# Interface substitutions in a minibinder for an MbtH-like protein

The target is an MbtH-like domain-containing protein from Gemmatimonadota.

Target sequence: MSREANIGFQAKSPSGDEGYVIMLFPPDADGTVRYREWPCDQDPELPGHDRQARADELVRRVEEWRRAGWKFTESPIRITHWLTEGR

Starting binder sequence: SEEEEKQERRNDYRFDAFKFFYAINQAKGNLKAQEKLLLKFGKAIGVPKEEVKKEIEKLKKGEISADEAVQKIANIILKSEGINYIELFVFQ

This is the structural model for those sequences.
Amino acid sequence: MSREANIGFQAKSPSGDEGYVIMLFPPDADGTVRYREWPCDQDPELPGHDRQARADELVRRVEEWRRAGWKFTESPIRITHWLTEGR
Amino acid sequence: SEEEEKQERRNDYRFDAFKFFYAINQAKGNLKAQEKLLLKFGKAIGVPKEEVKKEIEKLKKGEISADEAVQKIANIILKSEGINYIELFVFQ
């Protein structure tokens, strides 16, 4: 069984005035996740920002966005399962 | 390795498609802005300008949506790699 090499999604606040395009790379053995983040106010020609975080921190952020009513192009449940599965 | 390089290119194209899909949807109702974004998208991922213009003409005629144009342009590069961009068109 193989995990997707990454998972990409858009997340947008309920008002639409804040949003991100995010691509998560598979977690490292220690649970660190590298990801790319493009905030919606940036020119889309720009590459965005390279970041990293703990998988459980990213799960909490996605759950906070879901509770706050953010819209996603990928199920937040699928995102959080992807972050925790196969580590 | 060659497979790792292909995956990195797929990730880059996918990320660009997500960014431009977002930006093009923010430009809803402004056809000129959408056309400009489509040209920038094609340039960013290496699609020939003539192929992008074909989709822009369909968009101008109302034959496709801006979302469909982004997907069609991305698929010119990614079709042989089996990447599915249907998630670009799912609204919450």
């Amino acid at each position: 069984m193989s995990r997707e090499a990454n998972i990409g999604f858009q997340a947008k606040s309920p008002s639409g005035d804040e949003g991100y395009v995010i691509m998560l790379f598979p977690p490292d053995a220690d649970g660190t996740v590298r990801y790319r983040e493009w905030p919606c106010d940036q020119d889309p020609e720009l590459p965005g920002h390279d970041r990293q975080a703990r998988a459980d921190e990213l799960v909490r952020r996605v759950e906070e966005w879901r509770r706050a009513g953010w819209k996603f192009t990928e199920s937040p449940i699928r995102i959080t399962h992807w972050l925790t599965e196969g580590r | 390795s060659e497979e790792e390089e292909k995956q990195e290119r797929r990730n880059d194209y996918r990320f660009d498609a997500f960014k431009f899909f977002y930006a093009i949807n923010q430009a809803k109702g402004n056809l000129k802005a959408q056309e400009k974004l489509l040209l920038k998208f094609g340039k960013a991922i290496g699609v020939p300008k003539e192929e992008v213009k074909k989709e822009i003409e369909k968009l101008k005629k109302g034959e496709i949506s801006a979302d469909e144009a982004v997907q069609k342009i991305a698929n010119i590069i990614l079709k042989s790699e089996g990447i599915n961009y249907i998630e670009l068109f799912v609204f919450q």

All structures and effects here are computed rather than measured, with each outcome based on how a predicted interface scores.

## Step 1: Gln92→Glu

Gln92→Glu, at the binder's C-terminus, is predicted to be neutral. The glutamine only grazes target Lys71 and Thr73, and the glutamate finds no lasting partner. Binder Phe91 gains contact with target Gln10 and Lys12 without apparent benefit, so the starting design remains the parent.

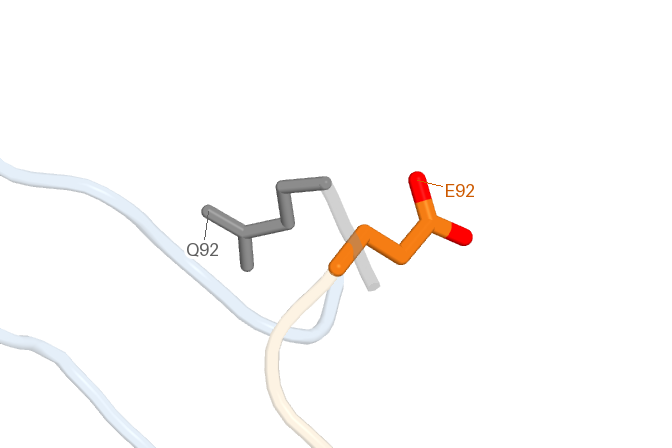
Gln92→Glu, with the old binder laid onto the new pose; old side chains are gray, new ones orange and target residues blue, though none is near enough to draw here. Dashes in these pictures mark polar contacts in a single prediction; the text goes by what most predictions agree on, which may be fewer bonds.

## Step 2: Phe15→Asp/Lys19→Phe

With Phe15→Asp/Lys19→Phe, the modelled interaction gets far weaker, and the parent stays. In the binder's first helix, Phe15 lies across target strand residues Val21 to Met23 and Arg36 to Trp38, while Lys19 hydrogen-bonds to the target backbone at Pro44 and Leu46. The variant cannot be placed reliably. Burying a carboxylate and removing a hydrogen-bond donor could each be costly.

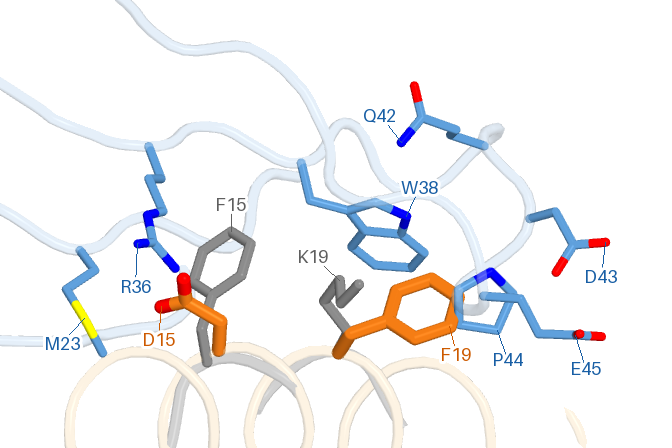
Phe15→Asp/Lys19→Phe laid onto the parent's pose, with target Met23, Arg36, Trp38 and Pro44.

## Step 3: Phe18→Arg/Tyr22→Phe

Phe18→Arg/Tyr22→Phe is predicted to be strongly deleterious and is discarded. In the parent's first helix, Phe18 covers target Gly8, Val21 and Met23, and Tyr22 rests against target Gln10, Lys12, Val21, Trp38 and Cys40. No dependable pose emerges for the variant. A charge on a nonpolar patch is a plausible cause, though the lost hydroxyl may also matter.

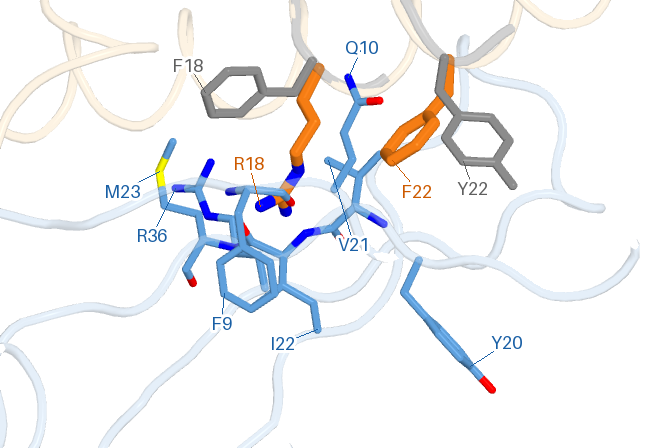
Phe18→Arg/Tyr22→Phe laid onto the parent's pose, with target Gln10, Val21 and Met23.

## Step 4: Gln92→Val

Gln92→Val leaves the modelled interaction about the same, and the parent is retained. Valine gives up the glutamine's glancing contact with target Lys71 and Thr73. Since acidic and nonpolar replacements fare alike, this side chain probably contributes little.

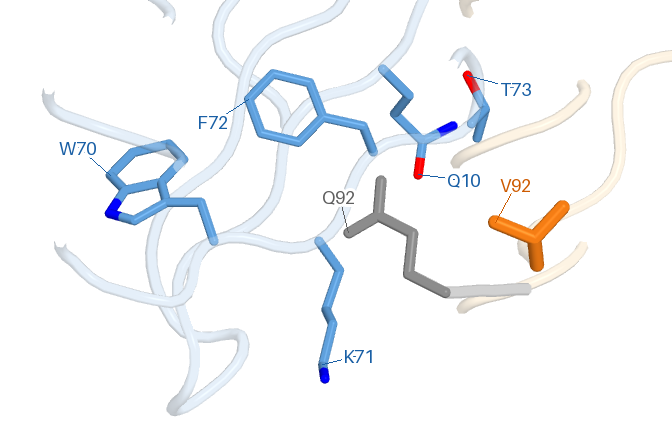
Gln92→Val near target Lys71, Phe72 and Thr73.

## Step 5: Phe18→Leu/Tyr22→Trp

Phe18→Leu/Tyr22→Trp roughly matches the parent in silico and is not adopted. Leucine keeps the packing against target Gly8 and Val21 and the backbone hydrogen bond to Gln10, but no longer reaches Met23. Tryptophan retains the tyrosine's partners and adds target Gly19. These conservative substitutions seem to cover much the same surface.

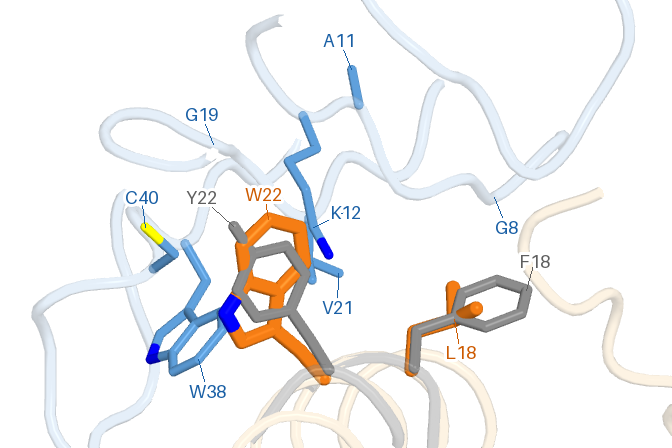
Phe18→Leu/Tyr22→Trp with target Gly8, Gly19, Val21 and Trp38.

## Step 6: Ala44→Leu

Ala44→Leu is predicted to bind better and becomes the parent. In the binder's second helix, alanine makes no lasting target contact, whereas the longer leucine just brushes target Pro44 and Glu45. In the binder's tail, Phe89 now meets target Thr73, and Phe91 meets target Gln10 and Lys12. The benefit may be indirect, although the same Phe91 contacts bring none in step 1.

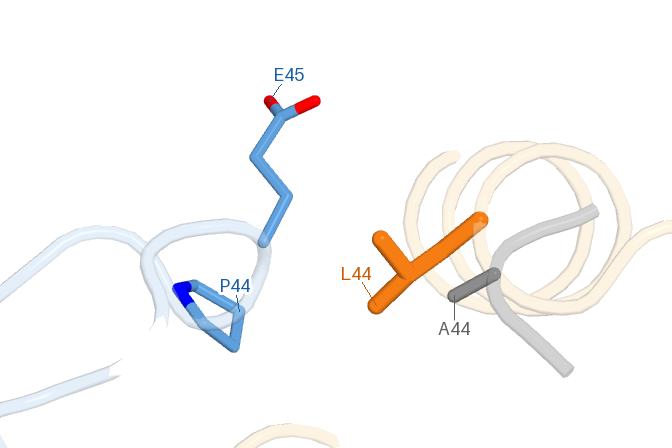
Ala44→Leu beside target Pro44 and Glu45.

## Step 7: Phe15→Asp/Ala23→Phe

By the score, Phe15→Asp/Ala23→Phe is far inferior, so the parent stands. Aspartate again replaces the ring that spans the target strands, and a bulky ring replaces the methyl group against target Pro44. The resulting pose is too uncertain to interpret. Phe15→Asp, shared with step 2, is a likely cause, but it is not tested alone.

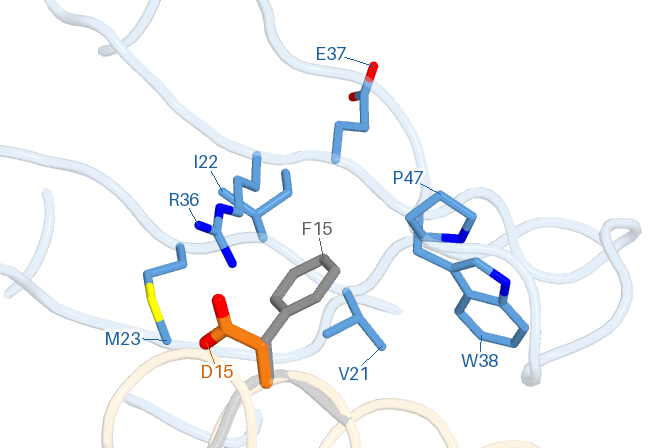
Phe15→Asp laid onto the parent's pose, with target Val21, Met23, Arg36 and Trp38.

## Step 8: Phe18→Tyr/Tyr22→Arg

Phe18→Tyr/Tyr22→Arg underperforms in silico and is dropped. The new tyrosine reaches target Met23 but lacks the backbone hydrogen bond to Gln10. Arginine keeps much of the old packing, yet brings a positive charge close to target Lys12, which loses its hydrogen bond with binder Gln26. Repulsion between like charges may contribute.

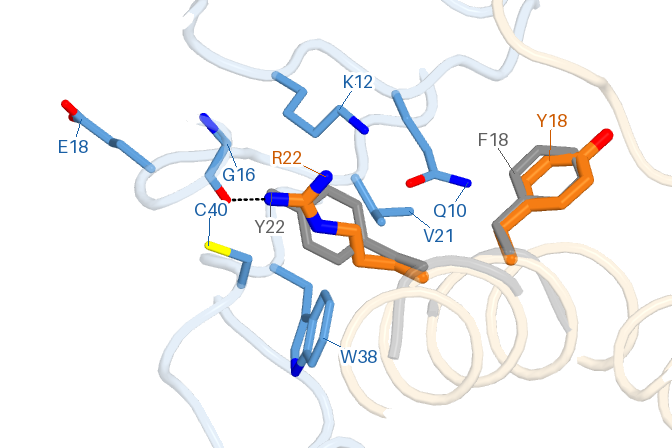
Phe18→Tyr/Tyr22→Arg with target Gln10, Lys12, Val21 and Trp38.

## Step 9: Phe18→Leu

Alone, Phe18→Leu is predicted to be neutral, leaving the parent unchanged. Leucine preserves the contacts with target Gly8, Val21 and Gln10, although binder Arg14 slips off target Met23. In this parent, a nonpolar side chain without a ring appears sufficient.

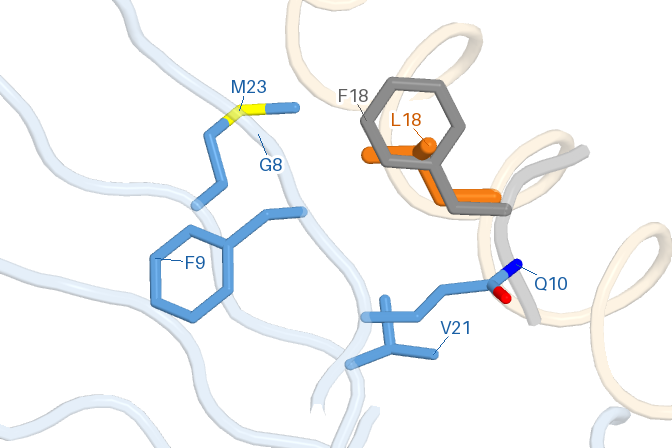
Phe18→Leu with target Gly8, Gln10, Val21 and Met23.

## Step 10: Lys19→His

Lys19→His is predicted to bind far worse and is rejected. Lysine lays its hydrocarbon stem along target Val21, Trp38 and Pro44 and hydrogen-bonds to the backbone of Pro44 and Leu46. The variant has no trustworthy pose, but a shorter, mostly uncharged histidine probably cannot do both jobs.

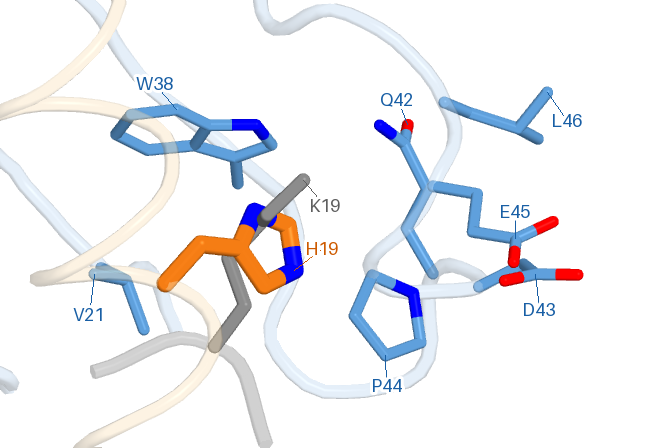
Lys19→His with target Val21, Trp38, Pro44 and Leu46.

## Step 11: Asn84→Glu/Phe89→Pro

The modelled interaction gets stronger with Asn84→Glu/Phe89→Pro, and both substitutions enter the parent. Binder position 84 has no lasting target contact before or after, and proline sits against target Thr73 as phenylalanine does. Binder Gln92 gains a backbone-to-backbone hydrogen bond with target Phe72, while binder Gln26 loses its bond to target Lys12. Proline's restricted backbone may steady the tail, but the two substitutions' effects cannot be separated.

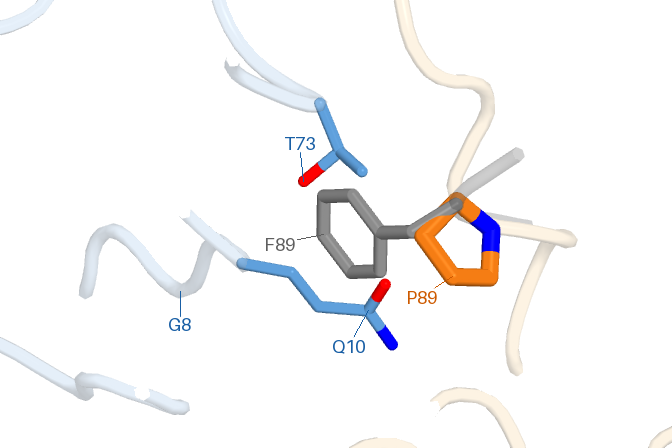
Phe89→Pro near target Gly8, Gln10 and Thr73.

## Step 12: Phe18→Leu/Tyr22→Trp

On this parent, Phe18→Leu/Tyr22→Trp is predicted to be deleterious and is set aside. Leucine trades target Phe9 for Val21. Tryptophan keeps target Gln10, Trp38 and Cys40 but loses Lys12, Gly19 and Val21. That reduced coverage may explain the contrast with step 5: a pair tolerated in one background need not be tolerated in another.

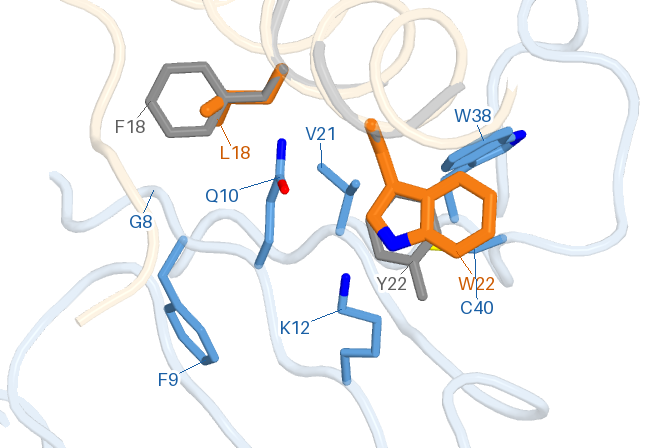
Phe18→Leu/Tyr22→Trp with target Phe9, Lys12, Val21 and Trp38.

## Step 13: Pro89→Leu/Phe91→Met

Pro89→Leu/Phe91→Met underperforms badly in silico, so the parent is kept. Binder Phe91 bridges target Gln10 and Lys12 and the target loop from Lys71 to Thr73, whereas methionine touches only Gln10. Leucine loses the proline's contact with target Thr73, and binder Gln92 loses its backbone bond to target Phe72. Together, the substitutions appear to loosen the tail.

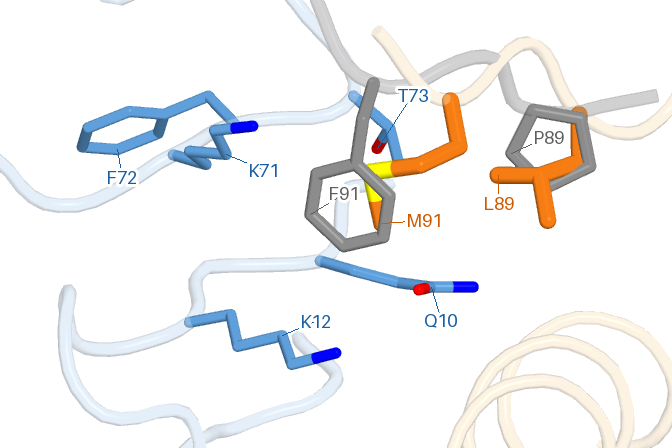
Pro89→Leu/Phe91→Met with target Gln10, Lys12 and Lys71 to Thr73.

## Step 14: Lys19→Arg/Tyr22→Trp

Lys19→Arg/Tyr22→Trp is inferior by the score and goes no further. Arginine still hydrogen-bonds to the target backbone at Pro44 and Leu46 and lies against Trp38, but its other packing shifts from target Val21 and Pro44 to Pro47. Tryptophan keeps all the tyrosine's partners. The contacts do not settle which of the larger side chains is responsible.

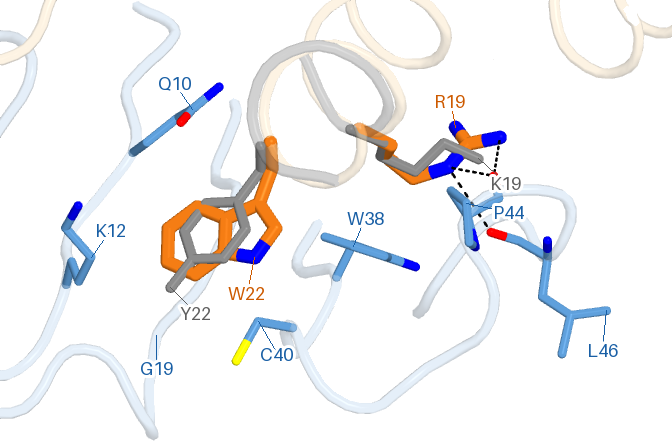
Lys19→Arg/Tyr22→Trp with target Lys12, Trp38, Pro44 and Leu46.

## Step 15: Asp12→Glu/Pro89→Tyr

Asp12→Glu/Pro89→Tyr is predicted to bind worse, and the parent remains. Glutamate preserves the salt bridge from the first helix to target Arg36, and tyrosine still meets target Thr73. These unchanged contacts do not explain the decline.

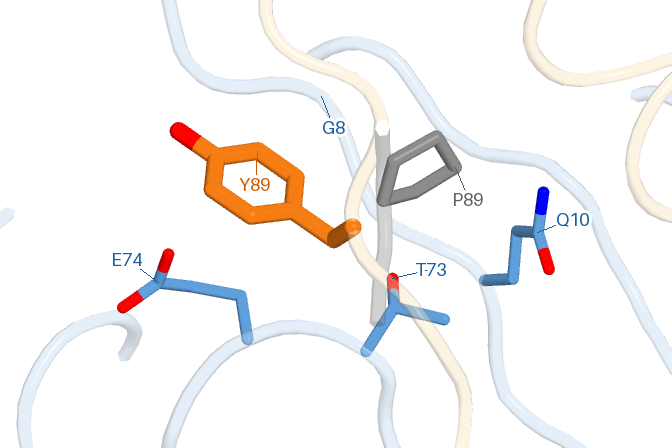
Pro89→Tyr near target Gly8, Gln10, Thr73 and Glu74.

## Step 16: Lys19→Met

With Lys19→Met, the modelled interaction gets much weaker, so lysine stays. Methionine could mimic the stem that lies on target Val21 and Trp38, but its side chain cannot donate hydrogen bonds to the backbone of Pro44 and Leu46. The variant finds no reliable pose. Alongside step 10, this suggests that both reach and a charged donor matter.

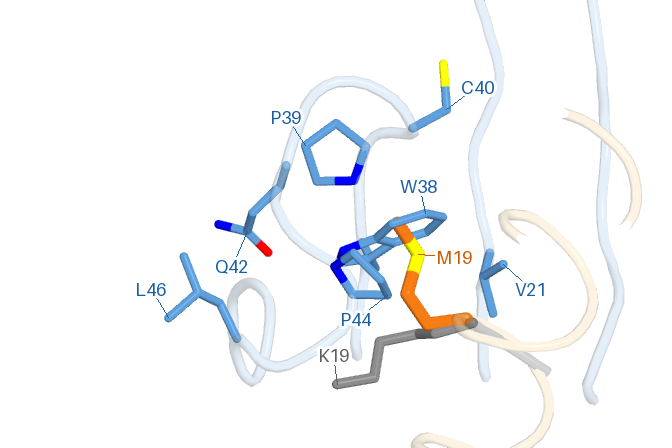
Lys19→Met laid onto the parent's pose, with target Val21, Trp38, Pro44 and Leu46.

## Step 17: Phe21→Gln/Pro89→Gln

Phe21→Gln/Pro89→Gln outperforms the parent in silico and is adopted. In the binder's first helix, Phe21 only skims target Gln10, whereas Gln21 hydrogen-bonds to it. Binder Gln89 keeps the packing against target Thr73 and adds hydrogen bonds to target Gln10, Thr73 and the Gly8 backbone.

Binder Phe18 now rests on target Gln10 and Val21, giving up Phe9 and its backbone bond to Gln10, while binder Phe91 gains target Ala11. Amides both donate and accept hydrogen bonds, so the new polar network plausibly explains the gain, though neither glutamine is tested separately.

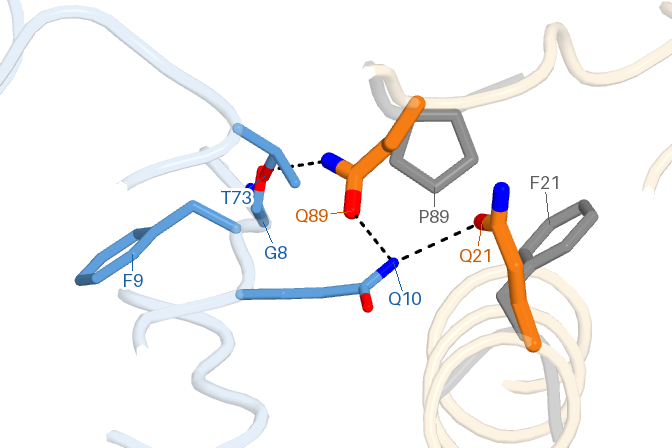
Phe21→Gln/Pro89→Gln with target Gly8, Phe9, Gln10 and Thr73.

## The design with Phe21→Gln/Ala44→Leu/Asn84→Glu/Phe89→Gln

The step 17 variant ranks highest overall and is predicted to bind far better than the starting design, with a confidently modelled interface.

Final binder sequence: SEEEEKQERRNDYRFDAFKFQYAINQAKGNLKAQEKLLLKFGKLIGVPKEEVKKEIEKLKKGEISADEAVQKIANIILKSEGIEYIELQVFQ

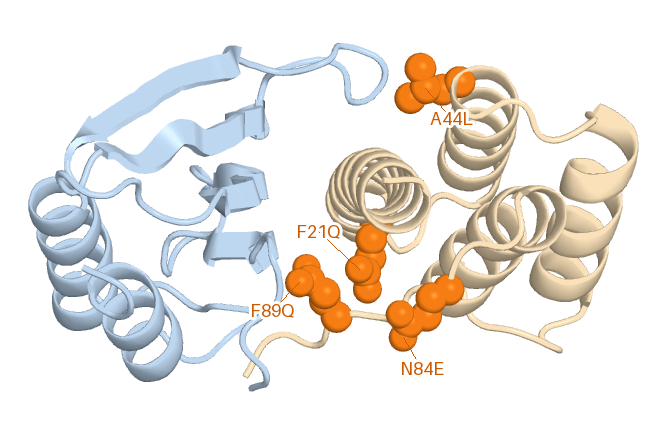
The whole final complex, with the target pale blue, the binder pale orange and the side chains that differ from the start as orange spheres.

## What the predictions favor

On the binder's first helix, the predictions favor phenylalanine at position 15 across the target strands, a nonpolar side chain at 18 over target Gly8 and Val21, and tyrosine at 22 against target Lys12 and Trp38. Binder Lys19, which bonds to the target backbone at Pro44 and Leu46, has the clearest support from single substitutions. An acid at binder position 12 pairs with target Arg36, and leucine is preferred to alanine at binder position 44.

In the tail, they favor a ring at 91 and backbone pairing with target Phe72, while the side chain at 92 appears to matter little. Glutamines at binder positions 21 and 89 together suit the polar patch around target Gln10 and Thr73.

The predictions argue against histidine or methionine at binder position 19. Less certainly, because the evidence comes from paired substitutions, they also argue against charges at 15, 18 or 22, tryptophan at 22 in the later parent, and losing the ring at 91.